# Shaping a helical minibinder against a DUF1364 protein

The surface this binder covers is mostly helical, with exposed aromatic side chains, a few alanines and some polar groups around them. It belongs to a DUF1364 domain-containing protein from Rhodobacterales. All structures here are computed, and every effect comes from comparing predicted interfaces rather than from measurement.

Target sequence: MTIFIQNPALLPKVRSRALLDAAKDMPCTLRIASFLPGGKCSPQPTVVPCHIKSVGKGMGSKSSDLHVAAGCQACHDILDWRDKHGAEYIADRYAAALAWQVVNAIYETQHRWVEAGLIEVPGAEILK

Starting binder: NDDDDEKEAERLDEKLSKVMRLWLKIMEIYEKIMERLEKAGDSEAIKKVTEAYRKIMQRLMRIMNRIANRIMEIMARAQ

Folding the sequences together gives this model.
Amino acid sequence: MTIFIQNPALLPKVRSRALLDAAKDMPCTLRIASFLPGGKCSPQPTVVPCHIKSVGKGMGSKSSDLHVAAGCQACHDILDWRDKHGAEYIADRYAAALAWQVVNAIYETQHRWVEAGLIEVPGAEILK
Amino acid sequence: NDDDDEKEAERLDEKLSKVMRLWLKIMEIYEKIMERLEKAGDSEAIKKVTEAYRKIMQRLMRIMNRIANRIMEIMARAQ
């Protein structure tokens, strides 16, 4: 059994302009540009909501807005393979670190939405 | 030098991969234990096992974060 029980393409999708807009005010949560030699994130004003690709993306739909990571221009270009050389460099050498940073970025982005009151979970507490 | 730094970063990625495999294995173990405890209705054991699981998973995630951050630090010096 895997911890990810269902195919992401089968999950109900969330669409929220408020969540996407709030992601633009966050720091880059991906930080994967730092895996390139001398690489670093682009300045904060370039941060956008980056939809994380899922299995079955060939159907032309974006993943749920819940599976967005706030990412700077450099990290977004790597994630989406627009910076093909950077993406290949990282995938060939640091695939585990890349995968982990994507997972962590989703966690951080969702946590920041909860802190901002954009996601409410009835009966939940924010634990520190 | 750059070659030594990149080799060290690659070794750290291999370590990160091993920690991620352990992280996934512990998730599997937790799910199997929880299936048995839920059928038994042992709510106190469920609480205790869940708390232990959270602590172990938090520690593993911190380790993975430290490894990834170390790779970033090494690569900041490269080239």

The 79-residue binder lays two helices across this patch. Substitutions are always in the binder, and each round builds on the best design so far.

## Round 1: E10Q+M61R+A68L

Binder Glu10 rests on target Tyr94, Met61 lies against Trp100 and Tyr107, and Ala68 only grazes Phe35, Trp100 and Gln101. In silico, E10Q+M61R+A68L should raise affinity, and all three are kept.

Leu68 fills the space among target Phe35, Ala97, Trp100 and Gln101, Gln10 adds Arg93, and Arg61 retains Trp100. Binder Asn65 gains a hydrogen bond to target Asn104. The leucine's extra burial is a plausible explanation, though its effect is not isolated.

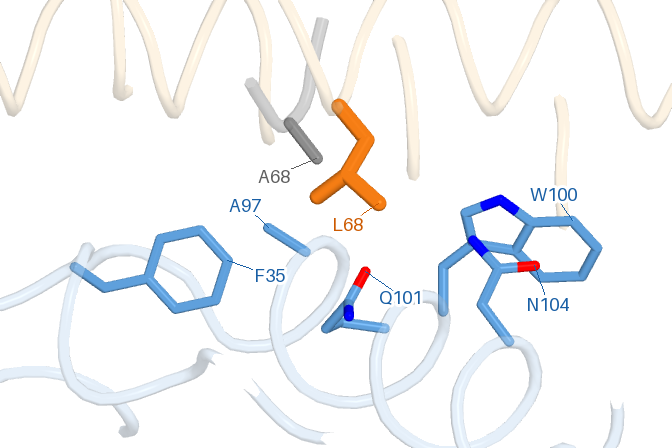
A68L among target Phe35, Ala97, Trp100, Gln101 and Asn104, with the old side chain gray, the new one orange and target residues blue. Each close-up shows one of several predicted models, with close polar atoms joined by dashes; the discussion ignores those that don't recur across predictions.

## Round 2: M20L+M72K

Binder Met20 touches target Ala96 and Trp100, while Met72 touches Phe35 and Gln101. The prediction classes M20L+M72K as affinity-enhancing, and both are carried forward.

Leu20 keeps only Trp100. Lys72 stays against Phe35 and hydrogen-bonds to Gln101, despite the nearby positive charge of target Arg31. That bond may help, as may leucine's lower flexibility.

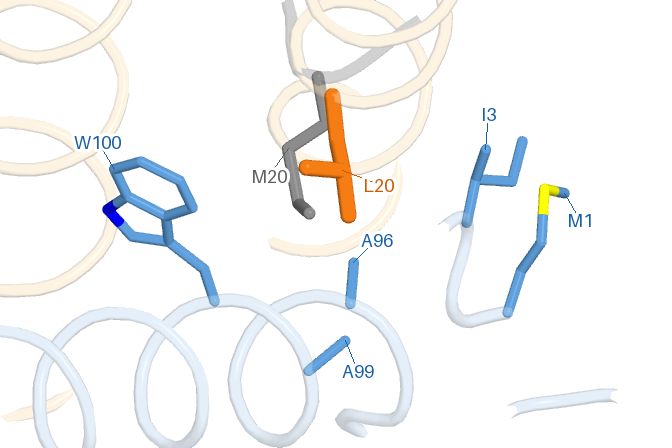
M20L near target Ala96, Ala99 and Trp100.

## Round 3: M64W

Binder Met64 leans on target Trp100. Predicted engagement by the M64W variant wanes sharply, so methionine stays.

The binder can no longer be placed reliably. A rigid indole is probably too bulky for the space beside the target's own tryptophan.

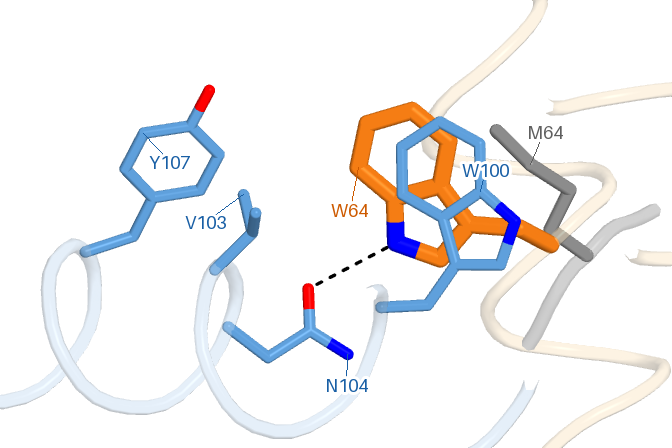
M64W beside target Trp100, Val103, Asn104 and Tyr107.

## Round 4: I71F

Binder Ile71 contacts target Phe35. In silico, I71F should strengthen binding, and it joins the best design so far.

Phe71 reaches target Phe35, Tyr94 and Ala97, and binder Met75 regains contact with Phe35 as Leu68 gives it up. The larger ring likely bridges the two target aromatics and buries more nonpolar surface.

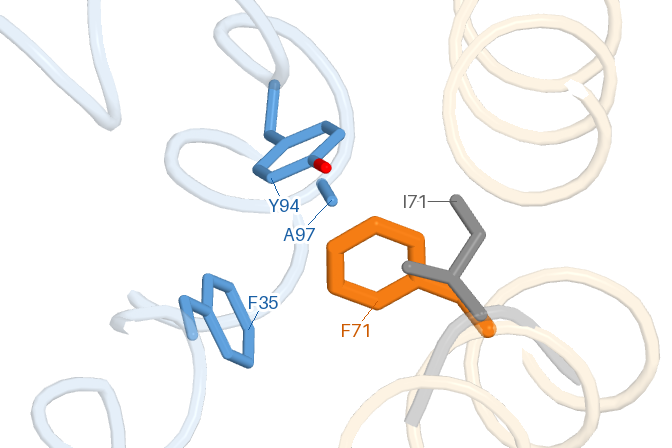
I71F among target Phe35, Tyr94 and Ala97.

## Round 5: D5L

Binder Asp5 has no persistent partner on the target. D5L comes out as affinity-neutral in the prediction and is not kept.

Leu5 finds no partner either, so its hydrophobic surface presumably goes unused.

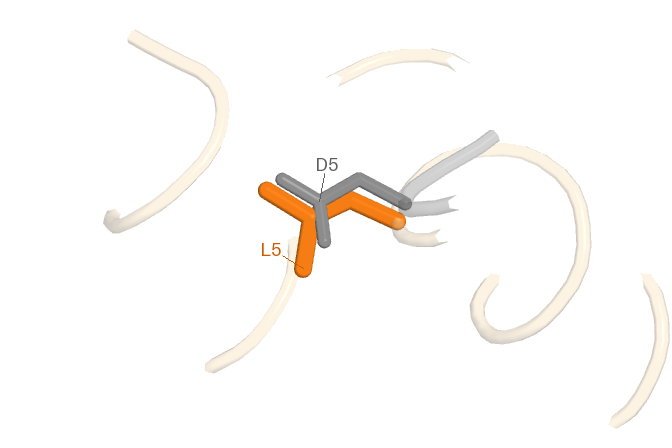
D5L, with no target residue close enough to draw.

## Round 6: M64V+N65L

Binder Met64 sits against target Trp100, and Asn65 hydrogen-bonds to Trp100 and Asn104. Modelled engagement falls steeply with M64V+N65L, and the pair is dropped.

No dependable binding mode emerges. Valine is shorter and less suited to a helix than methionine, and leucine cannot make asparagine's hydrogen bonds. Either could be responsible.

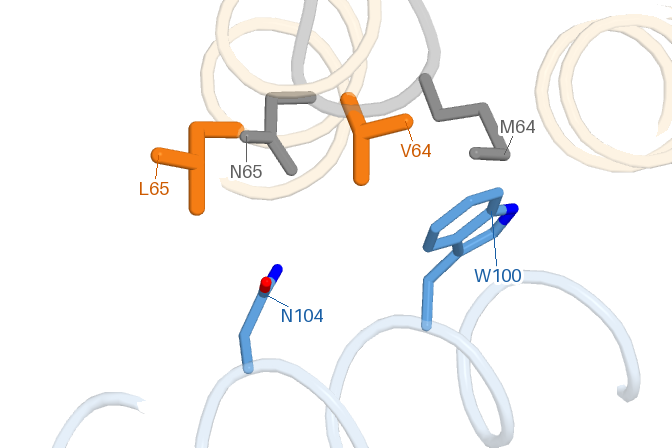
M64V+N65L beside target Trp100 and Asn104.

## Round 7: Q10L+M27L+R61H

Binder Gln10 touches target Tyr94, Met27 has no lasting contact, and Arg61 now lies along both Trp100 and Tyr107. In silico, Q10L+M27L+R61H should leave affinity about where it is, and none is adopted.

Leu10 touches Arg93 and Tyr94, Leu27 remains uninvolved, and His61 keeps both aromatics. Position 61 seems able to do its job without arginine's charge.

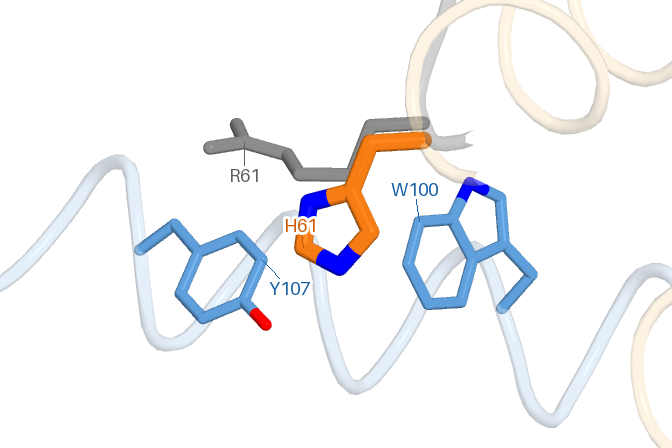
R61H against target Trp100 and Tyr107.

## Round 8: D13Y+L20Y+E38D

Binder Asp13 nestles against target Tyr94 and Ala96 and hydrogen-bonds to the backbone of Ala96 and Ala97. Leu20 touches Trp100, and Glu38 has no regular partner. D13Y+L20Y+E38D is classed as strongly affinity-reducing by the prediction and is discarded.

The complex becomes uncertain. Aspartate suits the exposed backbone amides at the start of a helix, and tyrosine probably cannot cap them in the same way. Crowding by Tyr20 could also contribute.

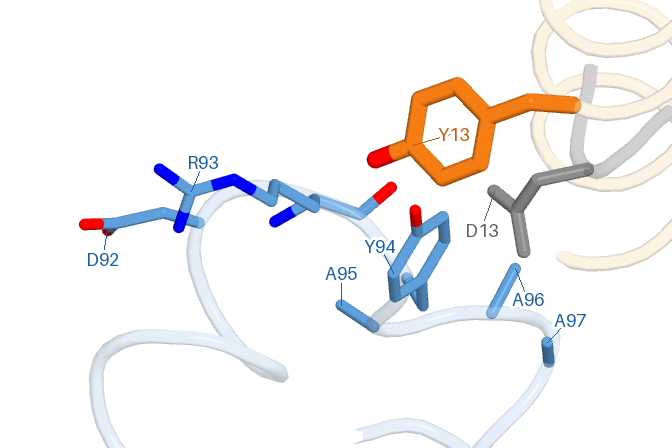
D13Y beside the target stretch from Asp92 to Ala97.

## Round 9: R61E+N65P+F71Y

Binder Arg61 contacts target Trp100 and Tyr107, Asn65 bonds to Trp100 and Asn104, and Phe71 spans Phe35, Tyr94 and Ala97. Computed engagement by R61E+N65P+F71Y weakens greatly, so the best design so far stands.

The binder's position is now unresolved. Proline is the obvious suspect, since it disrupts a helix and removes asparagine's hydrogen bonds, but the charge reversal and added hydroxyl cannot be cleared.

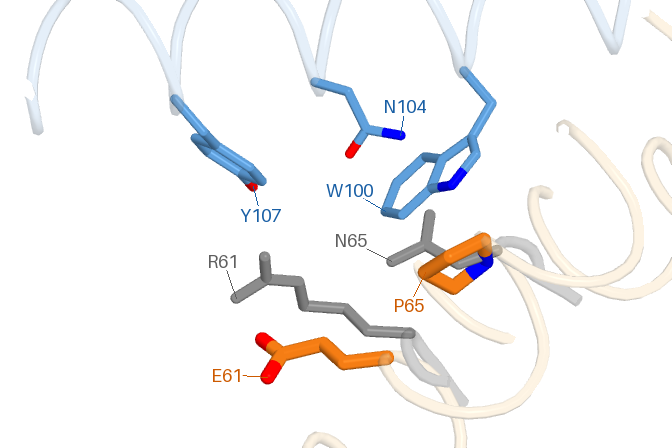
R61E+N65P near target Trp100, Asn104 and Tyr107, with the variant laid onto the earlier design's pose.

## Round 10: M75V

Binder Met75 touches target Phe35 and Tyr94. In silico, M75V should make little difference to affinity, and it is not retained.

Val75 keeps only Tyr94, while binder Gln79 picks up target Pro37. With Phe71 already covering Phe35, methionine's reach may be dispensable.

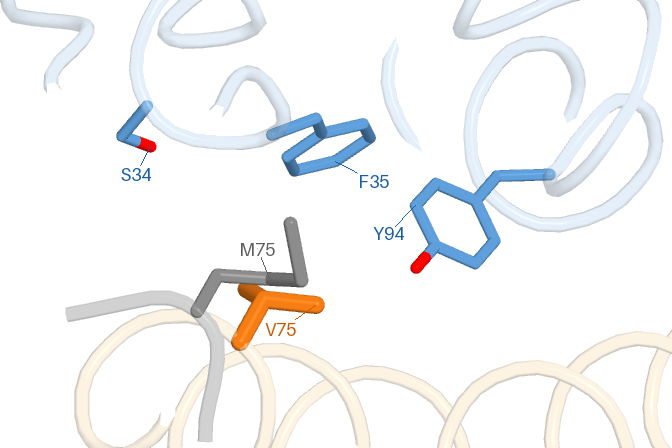
M75V near target Ser34, Phe35 and Tyr94.

## Round 11: E35D

Binder Glu35 makes no sustained contact with the target. E35D is predicted to be affinity-neutral, and glutamate remains.

Asp35 also stays clear of the target and carries the same charge, so the interface likely sees no difference.

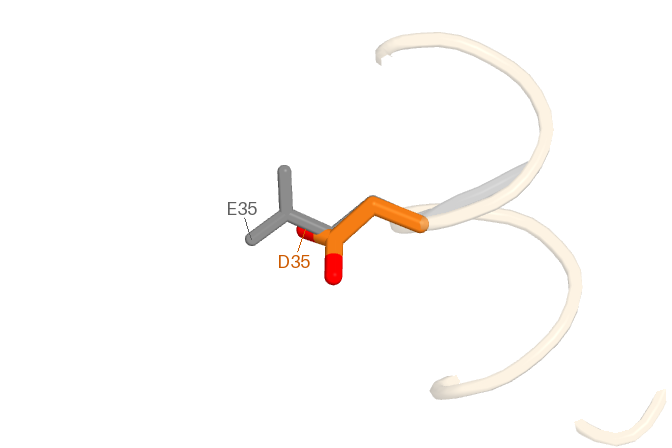
E35D, with the old binder laid onto the new pose and no target residue close enough to draw.

## Round 12: E6D

Binder Glu6 now forms a salt bridge with target Arg93. Predicted engagement persists essentially unchanged with E6D, which is set aside.

The shorter Asp6 hydrogen-bonds to Tyr94 instead, and binder Gln10 regains Arg93. One peripheral polar interaction apparently serves about as well as another.

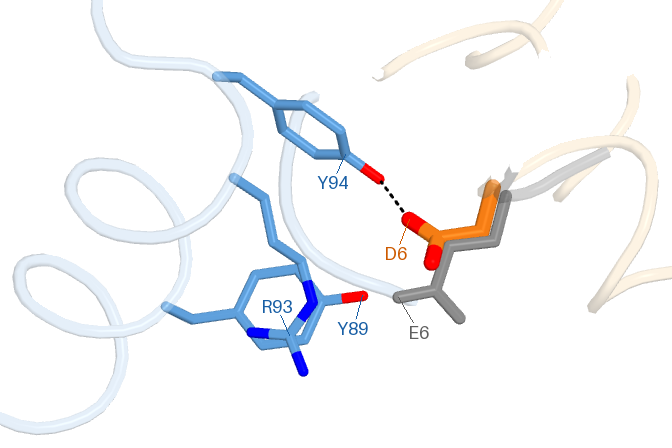
E6D near target Tyr89, Arg93 and Tyr94.

## Round 13: D13H+R61T

Binder Asp13 caps the target backbone at Ala96 and Ala97, and Arg61 lies against Trp100 and Tyr107. In silico, D13H+R61T should lower affinity substantially, and neither is kept.

His13 still touches Tyr94, Ala96 and Ala97, and bonds to the backbone of Arg93, Ala95 and Ala96. Thr61 loses Tyr107, and binder Leu20 loses Trp100. Histidine may be a poorer cap than a carboxylate despite its contacts, or the thinner aromatic packing may matter more.

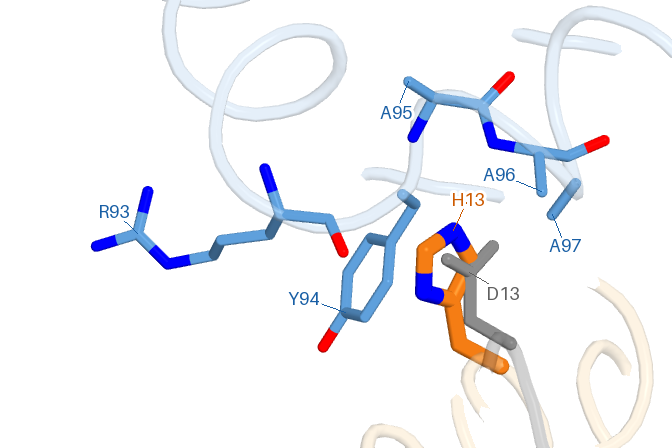
D13H beside the target stretch from Arg93 to Ala97.

## Round 14: L16A

Binder Leu16 covers target Ala96 and Ala97. The prediction puts L16A firmly in the affinity-reducing class, so leucine stays.

Trimming this side chain alone leaves no credible docked arrangement. The target's alanines offer little bulk, so the binder probably has to supply it to avoid a gap.

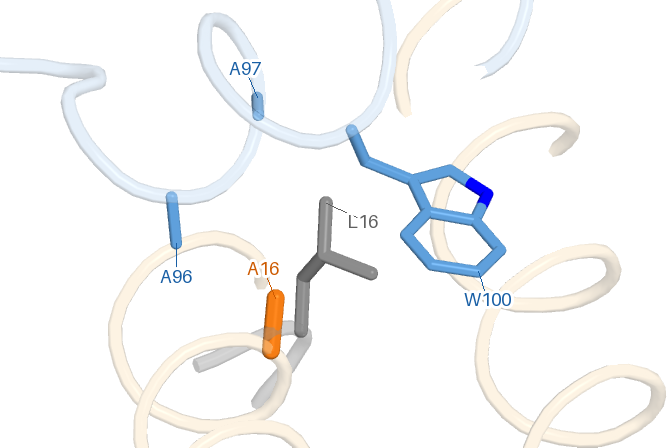
L16A facing target Ala96, Ala97 and Trp100.

## Round 15: Q10I

Binder Gln10 rests against target Tyr94. Modelled engagement by the Q10I variant holds roughly steady, and glutamine is retained.

Ile10 only brushes the ring. Together with the earlier leucine variant, this suggests that position 10 is fairly indifferent to side-chain chemistry.

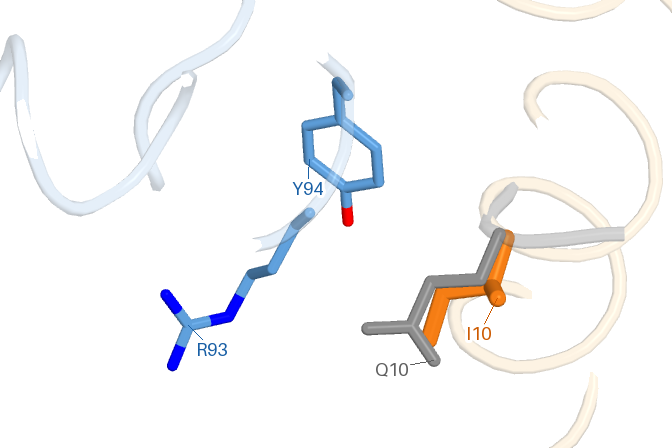
Q10I near target Arg93 and Tyr94.

## Round 16: A9I+E38K+L68I

Binder Ala9 touches target Tyr94, Glu38 lacks a stable contact, and Leu68 sits among Ala97, Trp100 and Gln101. In silico, A9I+E38K+L68I should cost a great deal of affinity, and the set is rejected.

The binder has no well-defined placement. Ile9 may crowd Tyr94, or the β-branched Ile68 may fit poorly where leucine sits. A contribution from Lys38 cannot be excluded.

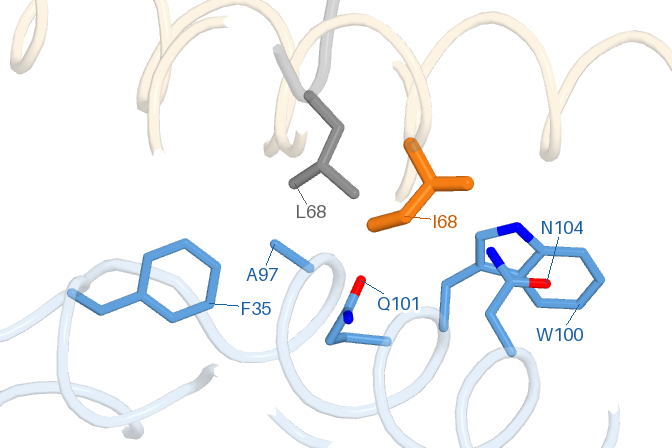
L68I among target Phe35, Ala97, Trp100, Gln101 and Asn104.

## Round 17: M64L+L68F+K72E

Binder Met64 touches target Trp100, Leu68 contacts Ala97, Trp100 and Gln101, and Lys72 hydrogen-bonds to Gln101 near Arg31. M64L+L68F+K72E is computed to be strongly affinity-reducing and is not carried forward.

Leu64 keeps Trp100 and Phe68 adds Phe35, but Glu72 scarcely reaches Gln101 and forms no salt bridge with Arg31. Binder Trp23 loses Trp100, and Asn65 loses its bond to Asn104. The larger ring may wedge the surfaces apart, though the lost lysine bond or the change at 64 could also be responsible.

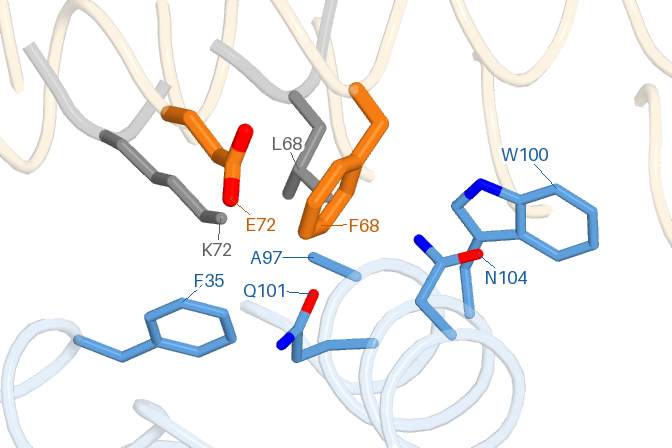
L68F+K72E near target Phe35, Ala97, Trp100, Gln101 and Asn104.

## The final design

The best design overall is the one from round 4, carrying E10Q+M20L+M61R+A68L+I71F+M72K. Its interface is confidently modelled, and it is predicted to bind far better than the start.

Final binder: NDDDDEKEAQRLDEKLSKVLRLWLKIMEIYEKIMERLEKAGDSEAIKKVTEAYRKIMQRLRRIMNRILNRFKEIMARAQ

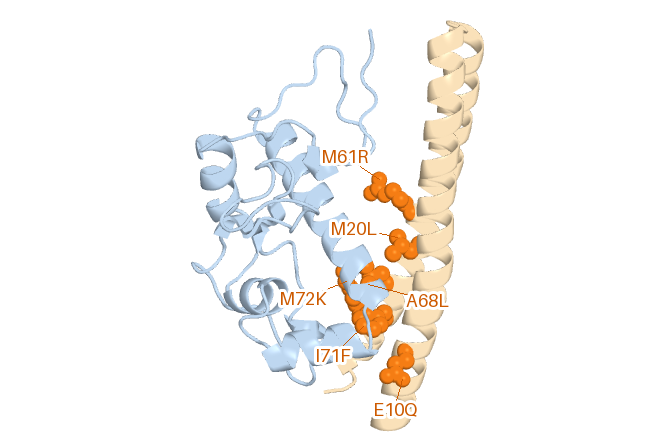
The whole final complex, with the target pale blue, the binder pale orange and side chains that differ from the start as orange spheres.

## What this target wants from a binder

The predictions favor closely fitted packing around target Trp100, supplied by binder Leu20, Trp23, Met64 and Leu68, with a side chain at 61 that also reaches Tyr107. They favor leucine at 16 over the target's alanines, and phenylalanine at 71 between Phe35 and Tyr94. The single substitutions give the clearest support for Leu16, Phe71 and avoiding tryptophan at 64.

The preferred polar anchors are binder Asp13 at the backbone of target Ala96 and Ala97, Asn65 at Trp100 and Asn104, and Lys72 at Gln101, although none was changed alone. Binder positions 5, 6, 10, 35 and 75 tolerate the replacements tried, without predicted gain.

The predictions argue against shrinking Leu16 or adding bulk at 64. More tentatively, they disfavor large rings at 13, 20 and 68, β-branching at 9, 64 and 68, and leucine or proline at 65.